Reshaping a nanobody against a fungal RING-type protein

The starting design is a nanobody that sits across a helical surface and neighboring loops of its target, a RING-type domain-containing protein from sordariomyceta. Every structure and binding effect described here is computed; none is measured.

Target sequence: MSTCKICSQELIIELDPEDFNEATSSAAGGSSTSVPDDLLLTCGCHFHWQCFLDESPQIVTSLACPSCNRFVGSTSTTLEGAQQLQVLTKYHNEGGIQVDLDVLPLIKEEAYLVANPAARPARAFMTMCSEGDVGGIIELLKAIEEDEDDDEGSMSSAELLRYQDPLDGMKTGLHIAIEKSREEAVWLLLWLASSVPTAAFPAEVSQASQAMGQGRDTARGPDIRGLRDEQERTARDIAATMGNTWAGFLATGLLEV

Starting nanobody: EVQLVESGGRLVRTGGSLRLSCAASGLTDGYYAMSWFRQAPGKEREVVADIRWLSGKAWHADFVKGRFTISRDNAKNTVYLQMNSLKPEDTAVYYCARKDNPYSPRPDHWGQGTQVTVSS

Folding the sequences together gives this model.
Amino acid sequence: MSTCKICSQELIIELDPEDFNEATSSAAGGSSTSVPDDLLLTCGCHFHWQCFLDESPQIVTSLACPSCNRFVGSTSTTLEGAQQLQVLTKYHNEGGIQVDLDVLPLIKEEAYLVANPAARPARAFMTMCSEGDVGGIIELLKAIEEDEDDDEGSMSSAELLRYQDPLDGMKTGLHIAIEKSREEAVWLLLWLASSVPTAAFPAEVSQASQAMGQGRDTARGPDIRGLRDEQERTARDIAATMGNTWAGFLATGLLEV
Amino acid sequence: EVQLVESGGRLVRTGGSLRLSCAASGLTDGYYAMSWFRQAPGKEREVVADIRWLSGKAWHADFVKGRFTISRDNAKNTVYLQMNSLKPEDTAVYYCARKDNPYSPRPDHWGQGTQVTVSS
Repeated sequence: MSTCKICSQELIIELDPEDFNEATSSAAGGSSTSVPDDLLLTCGCHFHWQCFLDESPQIVTSLACPSCNRFVGSTSTTLEGAQQLQVLTKYHNEGGIQVDLDVLPLIKEEAYLVANPAARPARAFMTMCSEGDVGGIIELLKAIEEDEDDDEGSMSSAELLRYQDPLDGMKTGLHIAIEKSREEAVWLLLWLASSVPTAAFPAEVSQASQAMGQGRDTARGPDIRGLRDEQERTARDIAATMGNTWAGFLATGLLEV
Repeated sequence: EVQLVESGGRLVRTGGSLRLSCAASGLTDGYYAMSWFRQAPGKEREVVADIRWLSGKAWHADFVKGRFTISRDNAKNTVYLQMNSLKPEDTAVYYCARKDNPYSPRPDHWGQGTQVTVSS
């Protein structure tokens, strides 16, 4: 009975892009081509996912329902005791029902990318650093280097390696890799974007980095170890708060300019 | 526009193996995830496996873990689902899908599906 508060249509979507010219293997005998698409906010309003996401710029500012204007935000307490904003929803889609789905990170990213479409590679880079995805970082840098002459708005590899995240306290990839304990990513970032002497890298690390075909990029920008987040912390400052996790790096001075 | 074309579905016996392919177009920066979903007759569609395009990092639903493997070939712009030890309950239409944001709660693009039938 409920409908999307933005478009007034049923809380379903059609997944089959049905076209009279499509390849002819019918999707087998009457399987449903529509699925639920029902995002429910705490105010009681229902939306299609895409209809809600299209309102991201307004919602991230107000934390209000785009239909009824009621506040739909809440706070949670992190393990460190800090308050964190969230927008909890119940979402019924083709994968079932997701209760307590926090959509705030998703709409923040969407709103940011609407305003800053050239930043999409930087968002990917930060995610890869957070996850320790060194293979993804290498492939992204190769793709960027192939397109460096393409467009004035494009981010260079040097800029990407030094990107500071406005959605997360102006942290660099090195800050996030340290914070998430991604040692292999930290080694790669130091190799690519710091003045750490090549001889200071363990032989196994330098051999692996050279085998991946990436040269060292220290001449094209500031040493990433010196970059500070909005709290004026370097990645070394964060590492120092993490007990013994980074003790070897701290003892050898690898995180200090 | 992103286009996804599945292939490889067919009839196989219980215990058999099958590899599904999904050719993708419209790829640019690699910041997306690819998934396989399936829908059996009379059931809701369900996620089978997911893979991050650039890294190849994969996730598999518990009901297929150890039997199905998602993978991708960057050079061919193709994602695969290797299906081993097939059971009659694996009979379904299998769909390739893409999330433009890997953390999105739903795919943004869908293929048309390929039928897999497992005979007892």

Numbering is sequential along each chain, and residues belong to the nanobody unless marked as the target's. In CDR1, Asp29 forms a salt bridge with target Arg120, and Tyr31 lies along the helix running from there to target Thr127. In CDR2, Arg52 pairs with target Glu131. CDR3 places Tyr103 against the same helix, and Pro105 and Arg106 against target Trp49 and Tyr91. Framework residues Phe37, Arg45 and Trp110 gather around target Glu94.

1. Problem: Would p.Asp29Asn and p.Tyr31Phe, both in CDR1, tighten or loosen the grip on the target? Solution: Loosen it greatly, by prediction. Asparagine lacks the charge that pairs Asp29 with target Arg120, and phenylalanine lacks the hydroxyl with which Tyr31 can bond to target Thr127. The mutant cannot be placed reliably, so either loss may matter. The starting design remains the incumbent, our best so far.

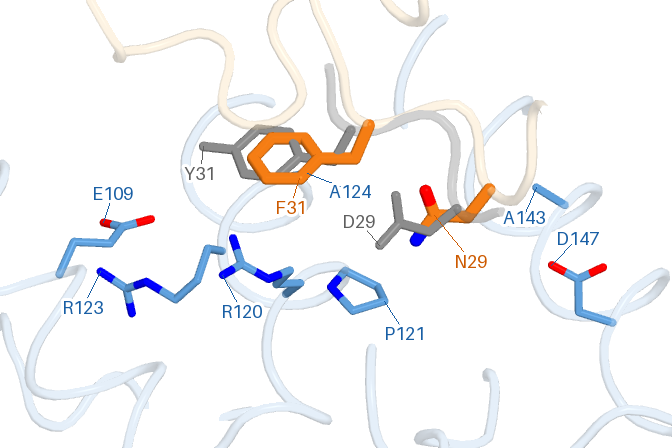
The changes p.Tyr31Phe and p.Asp29Asn near target Arg120, Arg123 and Ala124, with old side chains gray, new ones orange and target residues blue. In every panel, a dashed line is a polar contact in that particular model; the discussion ignores those that don't recur across predictions.

2. Problem: Is binding worse or better with p.Asp100Glu and p.Tyr103Ser in CDR3? Solution: Neither; predicted binding is about the same. The longer Glu100 keeps the backbone hydrogen bond to target Arg120 and adds a salt bridge. Little Ser103, however, gives up the tyrosine's contacts with target Thr127 and Glu131, and Tyr31 also leaves that threonine. Gains and losses may cancel, and the incumbent stays.

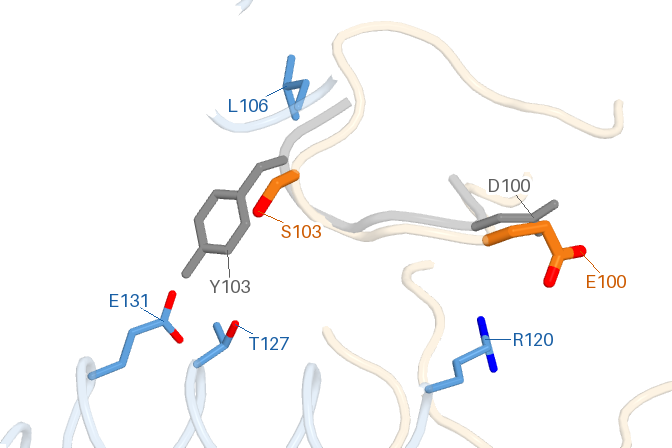
The changes p.Tyr103Ser and p.Asp100Glu with target Leu106, Arg120, Thr127 and Glu131.

3. Problem: Would a mutant with p.Tyr31Pro and p.Arg52Tyr outcompete the incumbent for the target? Solution: No, it is predicted to lose heavily. Proline removes the ring lying along the target helix and constrains the CDR1 backbone, while tyrosine cannot replace the salt bridge from Arg52 to target Glu131. Both are plausible causes, but no dependable arrangement emerges to separate them.

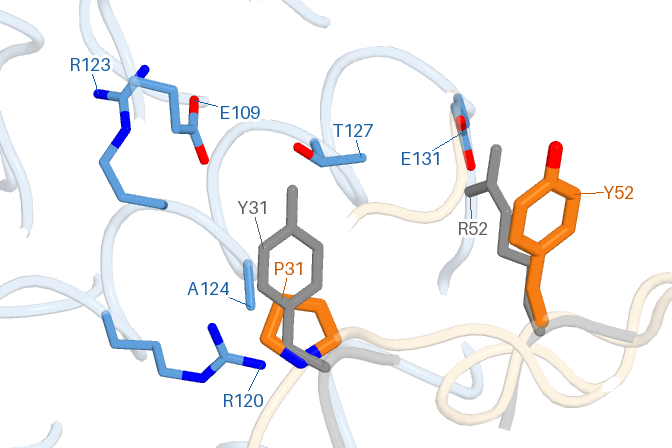
The changes p.Tyr31Pro and p.Arg52Tyr, overlaid on the incumbent's pose, near target Arg120, Thr127 and Glu131.

4. Problem: Does p.Ala33Val in CDR1 undermine what the incumbent already does well? Solution: No, it builds on it, with better predicted binding. Neither side chain touches the target steadily, and elsewhere Tyr31 loses its hydrogen bond to target Thr127 while Leu54 leaves target Met128. The contacts do not explain the gain; perhaps the branched valine steadies the loop. Val33 is carried forward.

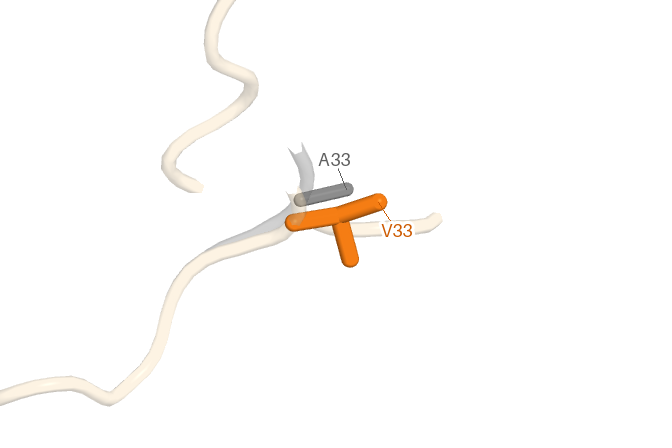
The change p.Ala33Val, with no target residue near enough to draw.

5. Problem: Is this binder improved by p.Pro102Trp and p.Pro107Ala in CDR3? Solution: It appears so; modelled binding is better. Pro102 only grazes target Thr127, whereas the broad tryptophan ring covers target Ala124, Thr127 and Met128, a largely nonpolar patch. Ala107 has the amide hydrogen that proline lacks, and makes a backbone hydrogen bond to target Glu94. The nanobody also shifts, bringing Lys57 to target Glu131, Asn101 to target Arg120, and Tyr103 onto target Glu109. Either change could contribute, and both join the incumbent.

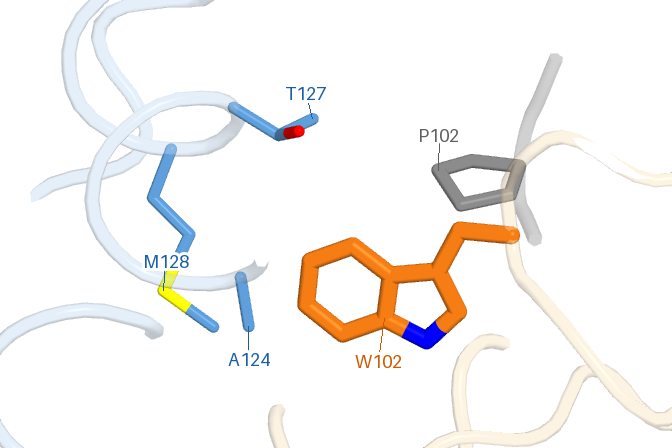
The change p.Pro102Trp beside target Ala124, Thr127 and Met128.

6. Problem: Following p.Leu54Gly in CDR2 and p.Tyr103Lys, how does the binder compare with the incumbent? Solution: It is predicted to bind far worse. Glycine gives up the leucine's nonpolar contact with target Leu140. Tyr103, now resting against target Glu109, Glu110 and Leu113, is traded for just a salt bridge to target Glu109. The pose moves and Tyr31 loses contacts too. Lost packing probably outweighs the new charge pair.

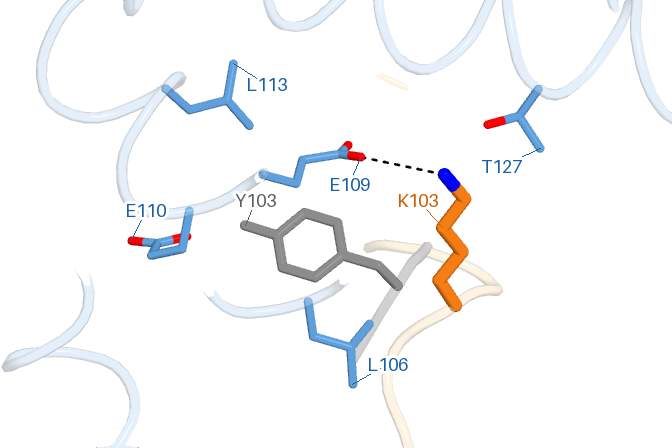
The change p.Tyr103Lys near target Glu109, Glu110 and Leu113.

7. Problem: Would p.Tyr103Arg and p.Pro105Gln tighten or loosen the grip? Solution: Loosen it sharply, the prediction says. Arg103 pairs with target Glu109 and bonds to target Thr127, but leaves target Glu110 and Leu113 and approaches the positive target Arg123. Asn101 loses its bond to target Arg120. Gln105 keeps the proline's contacts, though it may make the loop more flexible. This mutant cannot tell us which change is responsible.

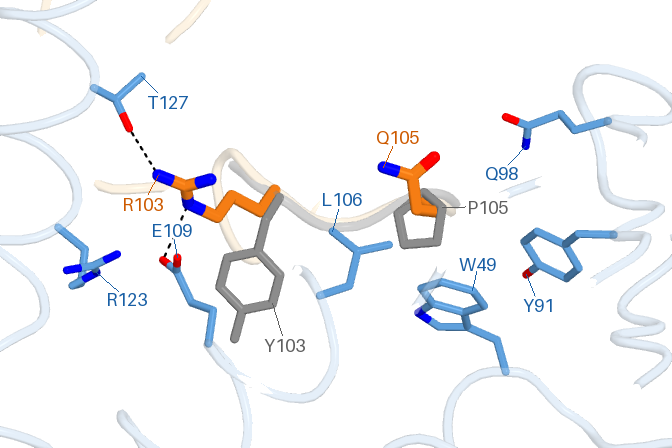
The changes p.Pro105Gln and p.Tyr103Arg with target Trp49, Tyr91, Glu109 and Arg123.

8. Problem: Is binding worse or better with p.Trp102Pro and p.Tyr103Leu? Solution: Far worse, as computed. Restoring proline vacates the patch at target Ala124, Thr127 and Met128. Leu103 touches target Leu106 and Glu109 but cannot reproduce the tyrosine's hydrogen bond to target Glu110, and the nanobody shifts. Removing both rings plausibly leaves CDR3 covering too little of the helices.

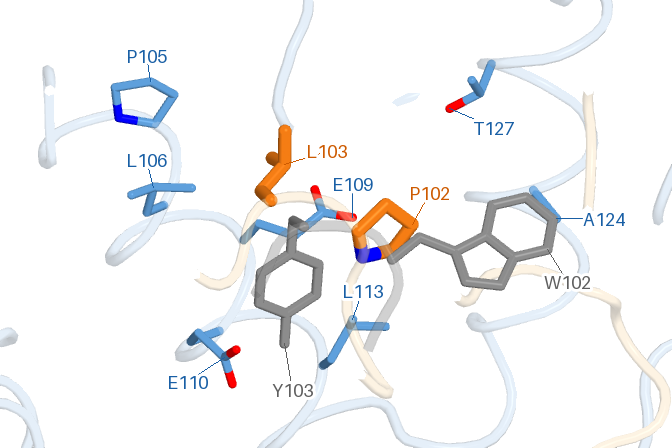
The changes p.Tyr103Leu and p.Trp102Pro near target Leu106, Glu109, Ala124 and Thr127.

9. Problem: Would a mutant with p.Arg52Asn and p.Arg106Lys outcompete the incumbent? Solution: No, it is expected to lose by a wide margin. Short, neutral asparagine cannot maintain the salt bridges from Arg52 to target Glu131 and Asp133. Lysine keeps the charge of Arg106 but lacks its flat tip, which may matter against target Ile13 and Trp49. With no trustworthy placement, these explanations remain tentative.

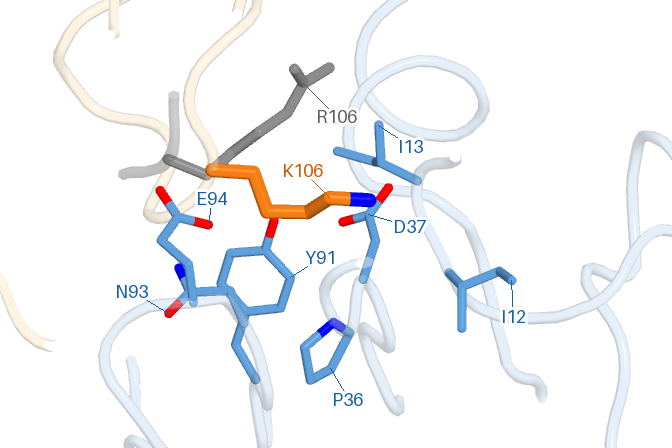
The change p.Arg106Lys, overlaid on the incumbent's pose, near target Ile13, Asp37 and Glu94.

10. Problem: Does p.Trp102Thr undermine what the incumbent does well? Solution: Yes, predicted binding falls steeply. Threonine merely brushes target Thr127, where tryptophan also spans target Ala124 and Met128, and Lys57 loses its salt bridge to target Glu131. Because this change comes alone, it gives us good grounds to think that this patch favors a large ring.

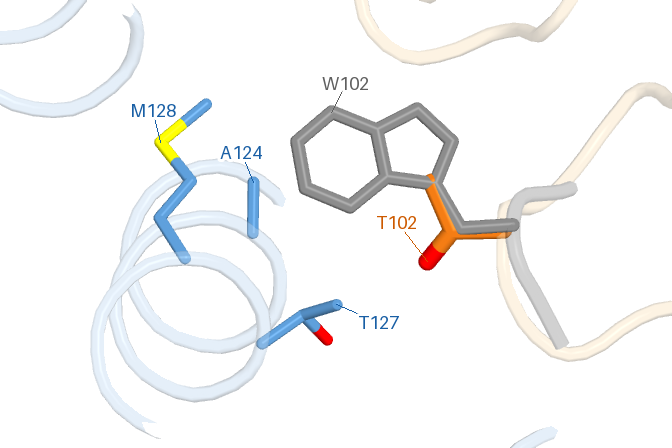
The change p.Trp102Thr beside target Ala124, Thr127 and Met128.

11. Problem: Is the binder improved by p.Tyr31Trp and p.Arg106Gly? Solution: It appears not; computed binding worsens greatly. Tyr31 now sits among target Arg120, Pro121, Ala124 and Leu140, where a larger ring may fit awkwardly. Glycine removes the side chain lying against target Ile13 and Trp49. The mutant's position is uncertain, so we cannot divide the blame.

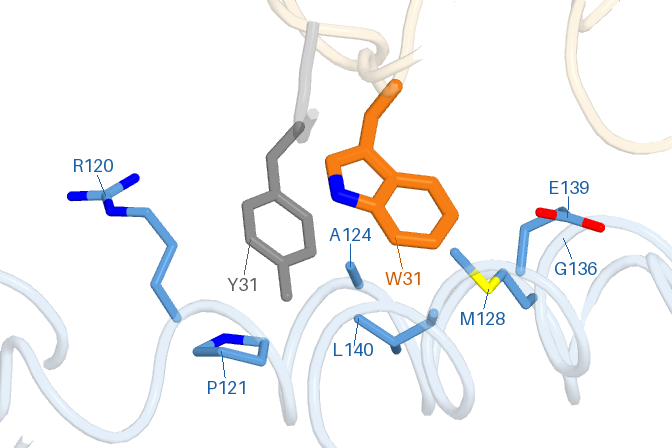
The change p.Tyr31Trp near target Arg120, Pro121, Met128 and Leu140.

12. Problem: Following p.Tyr31Trp alone, how does the binder compare with the incumbent? Solution: It is predicted to bind worse. Tryptophan touches the same target residues as tyrosine, but the backbone hydrogen bond to target Arg120 disappears, perhaps because the bulkier ring displaces the main chain. The drop is milder than in mutant 11, suggesting that removing Arg106 adds harm there.

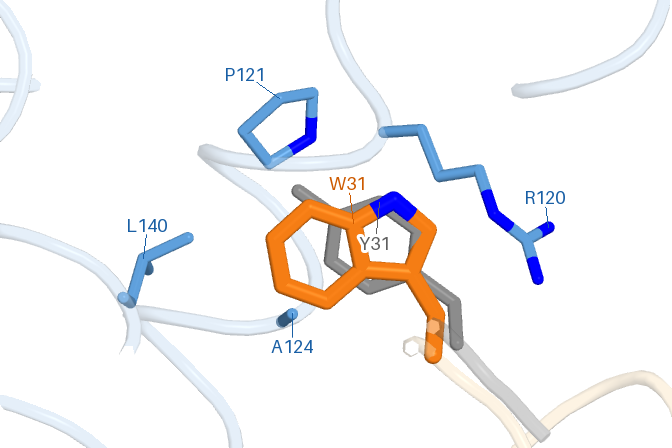
The change p.Tyr31Trp with target Arg120, Pro121, Ala124 and Leu140.

13. Problem: Would p.Ser55Thr in CDR2 and p.Asn101His in CDR3 tighten or loosen the grip? Solution: Tighten it, by prediction. Ser55 only skims the surface, whereas threonine, with its extra methyl group, settles against target Gly136 and Glu139. His101 preserves the asparagine's hydrogen bond to target Arg120. Closer packing may help, although neither change is tested alone. Both are carried forward.

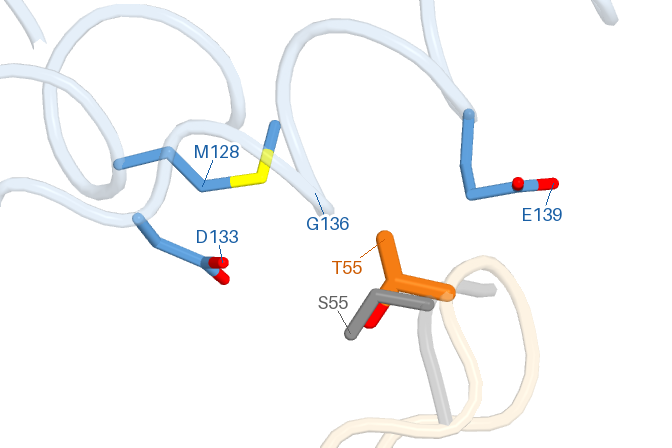
The change p.Ser55Thr near target Asp133, Gly136 and Glu139.

14. Problem: Is binding worse or better with p.Lys57Ile in CDR2? Solution: Much worse, as modelled. Lys57 forms salt bridges with target Glu131 and Asp133, while isoleucine scarcely reaches the latter. With nothing else changed, we can infer that this acidic patch favors a long, positive side chain.

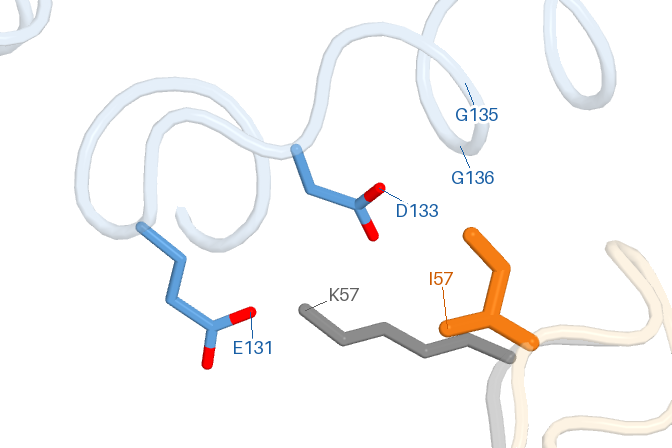
The change p.Lys57Ile beside target Glu131 and Asp133.

15. Problem: Would a mutant with p.Gly30Lys in CDR1 and p.Tyr103Arg outcompete the incumbent? Solution: Yes, the prediction suggests it would. Gly30 makes no steady contact, but lysine reaches a salt bridge with target Asp147. Arg103 again pairs with target Glu109 near target Arg123. This time the pose shifts, and His101 leaves target Arg120 for target Glu110, the tyrosine's former partner. Asp100 gains a salt bridge to target Arg120 as Tyr31 loses its backbone bond there. Set beside mutant 7, this suggests that Arg103 is acceptable in suitable company, without showing that it helps by itself. Both changes are kept.

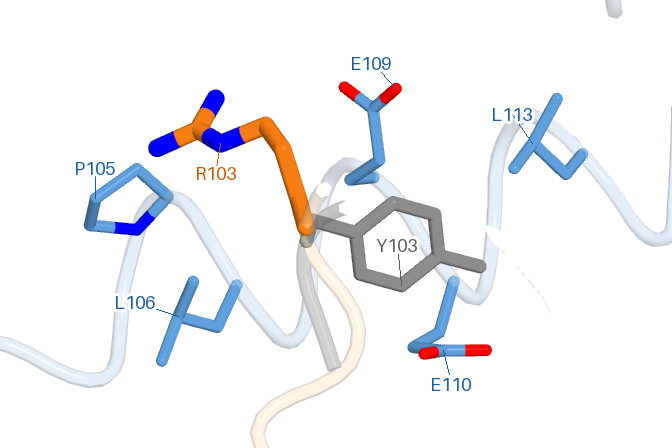
The change p.Tyr103Arg near target Glu109, Glu110 and Leu113.

Mutant 15 is the best design overall and is predicted to bind far better than the start. It carries p.Gly30Lys, p.Ala33Val, p.Ser55Thr, p.Asn101His, p.Pro102Trp, p.Tyr103Arg and p.Pro107Ala.

Final nanobody: EVQLVESGGRLVRTGGSLRLSCAASGLTDKYYVMSWFRQAPGKEREVVADIRWLTGKAWHADFVKGRFTISRDNAKNTVYLQMNSLKPEDTAVYYCARKDHWRSPRADHWGQGTQVTVSS

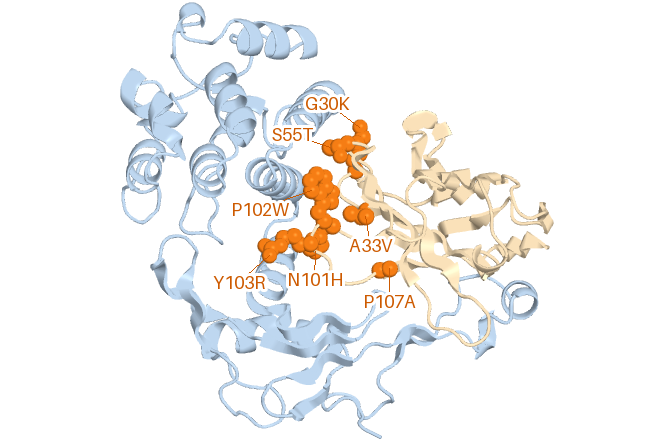
The final complex, with the target pale blue, the nanobody pale orange and side chains that differ from the start as orange spheres.

What, then, does this target want? The predictions most clearly favor tryptophan at 102 over target Ala124, Thr127 and Met128, and lysine at 57 by target Glu131. They also prefer tyrosine to tryptophan at 31, and valine to alanine at 33.

Less directly, they favor positive side chains at 30 and 52, facing target Asp147 and Glu131, along with leucine at 54, threonine at 55 and histidine at 101. Around target Trp49 and Glu94, they support proline at 105, arginine at 106 and a free backbone amide at 107. Position 103 accepts different chemistry depending on context. They argue against shrinking Trp102, neutralizing the positive charges of CDR2, or assuming that a similar side chain is a safe substitute.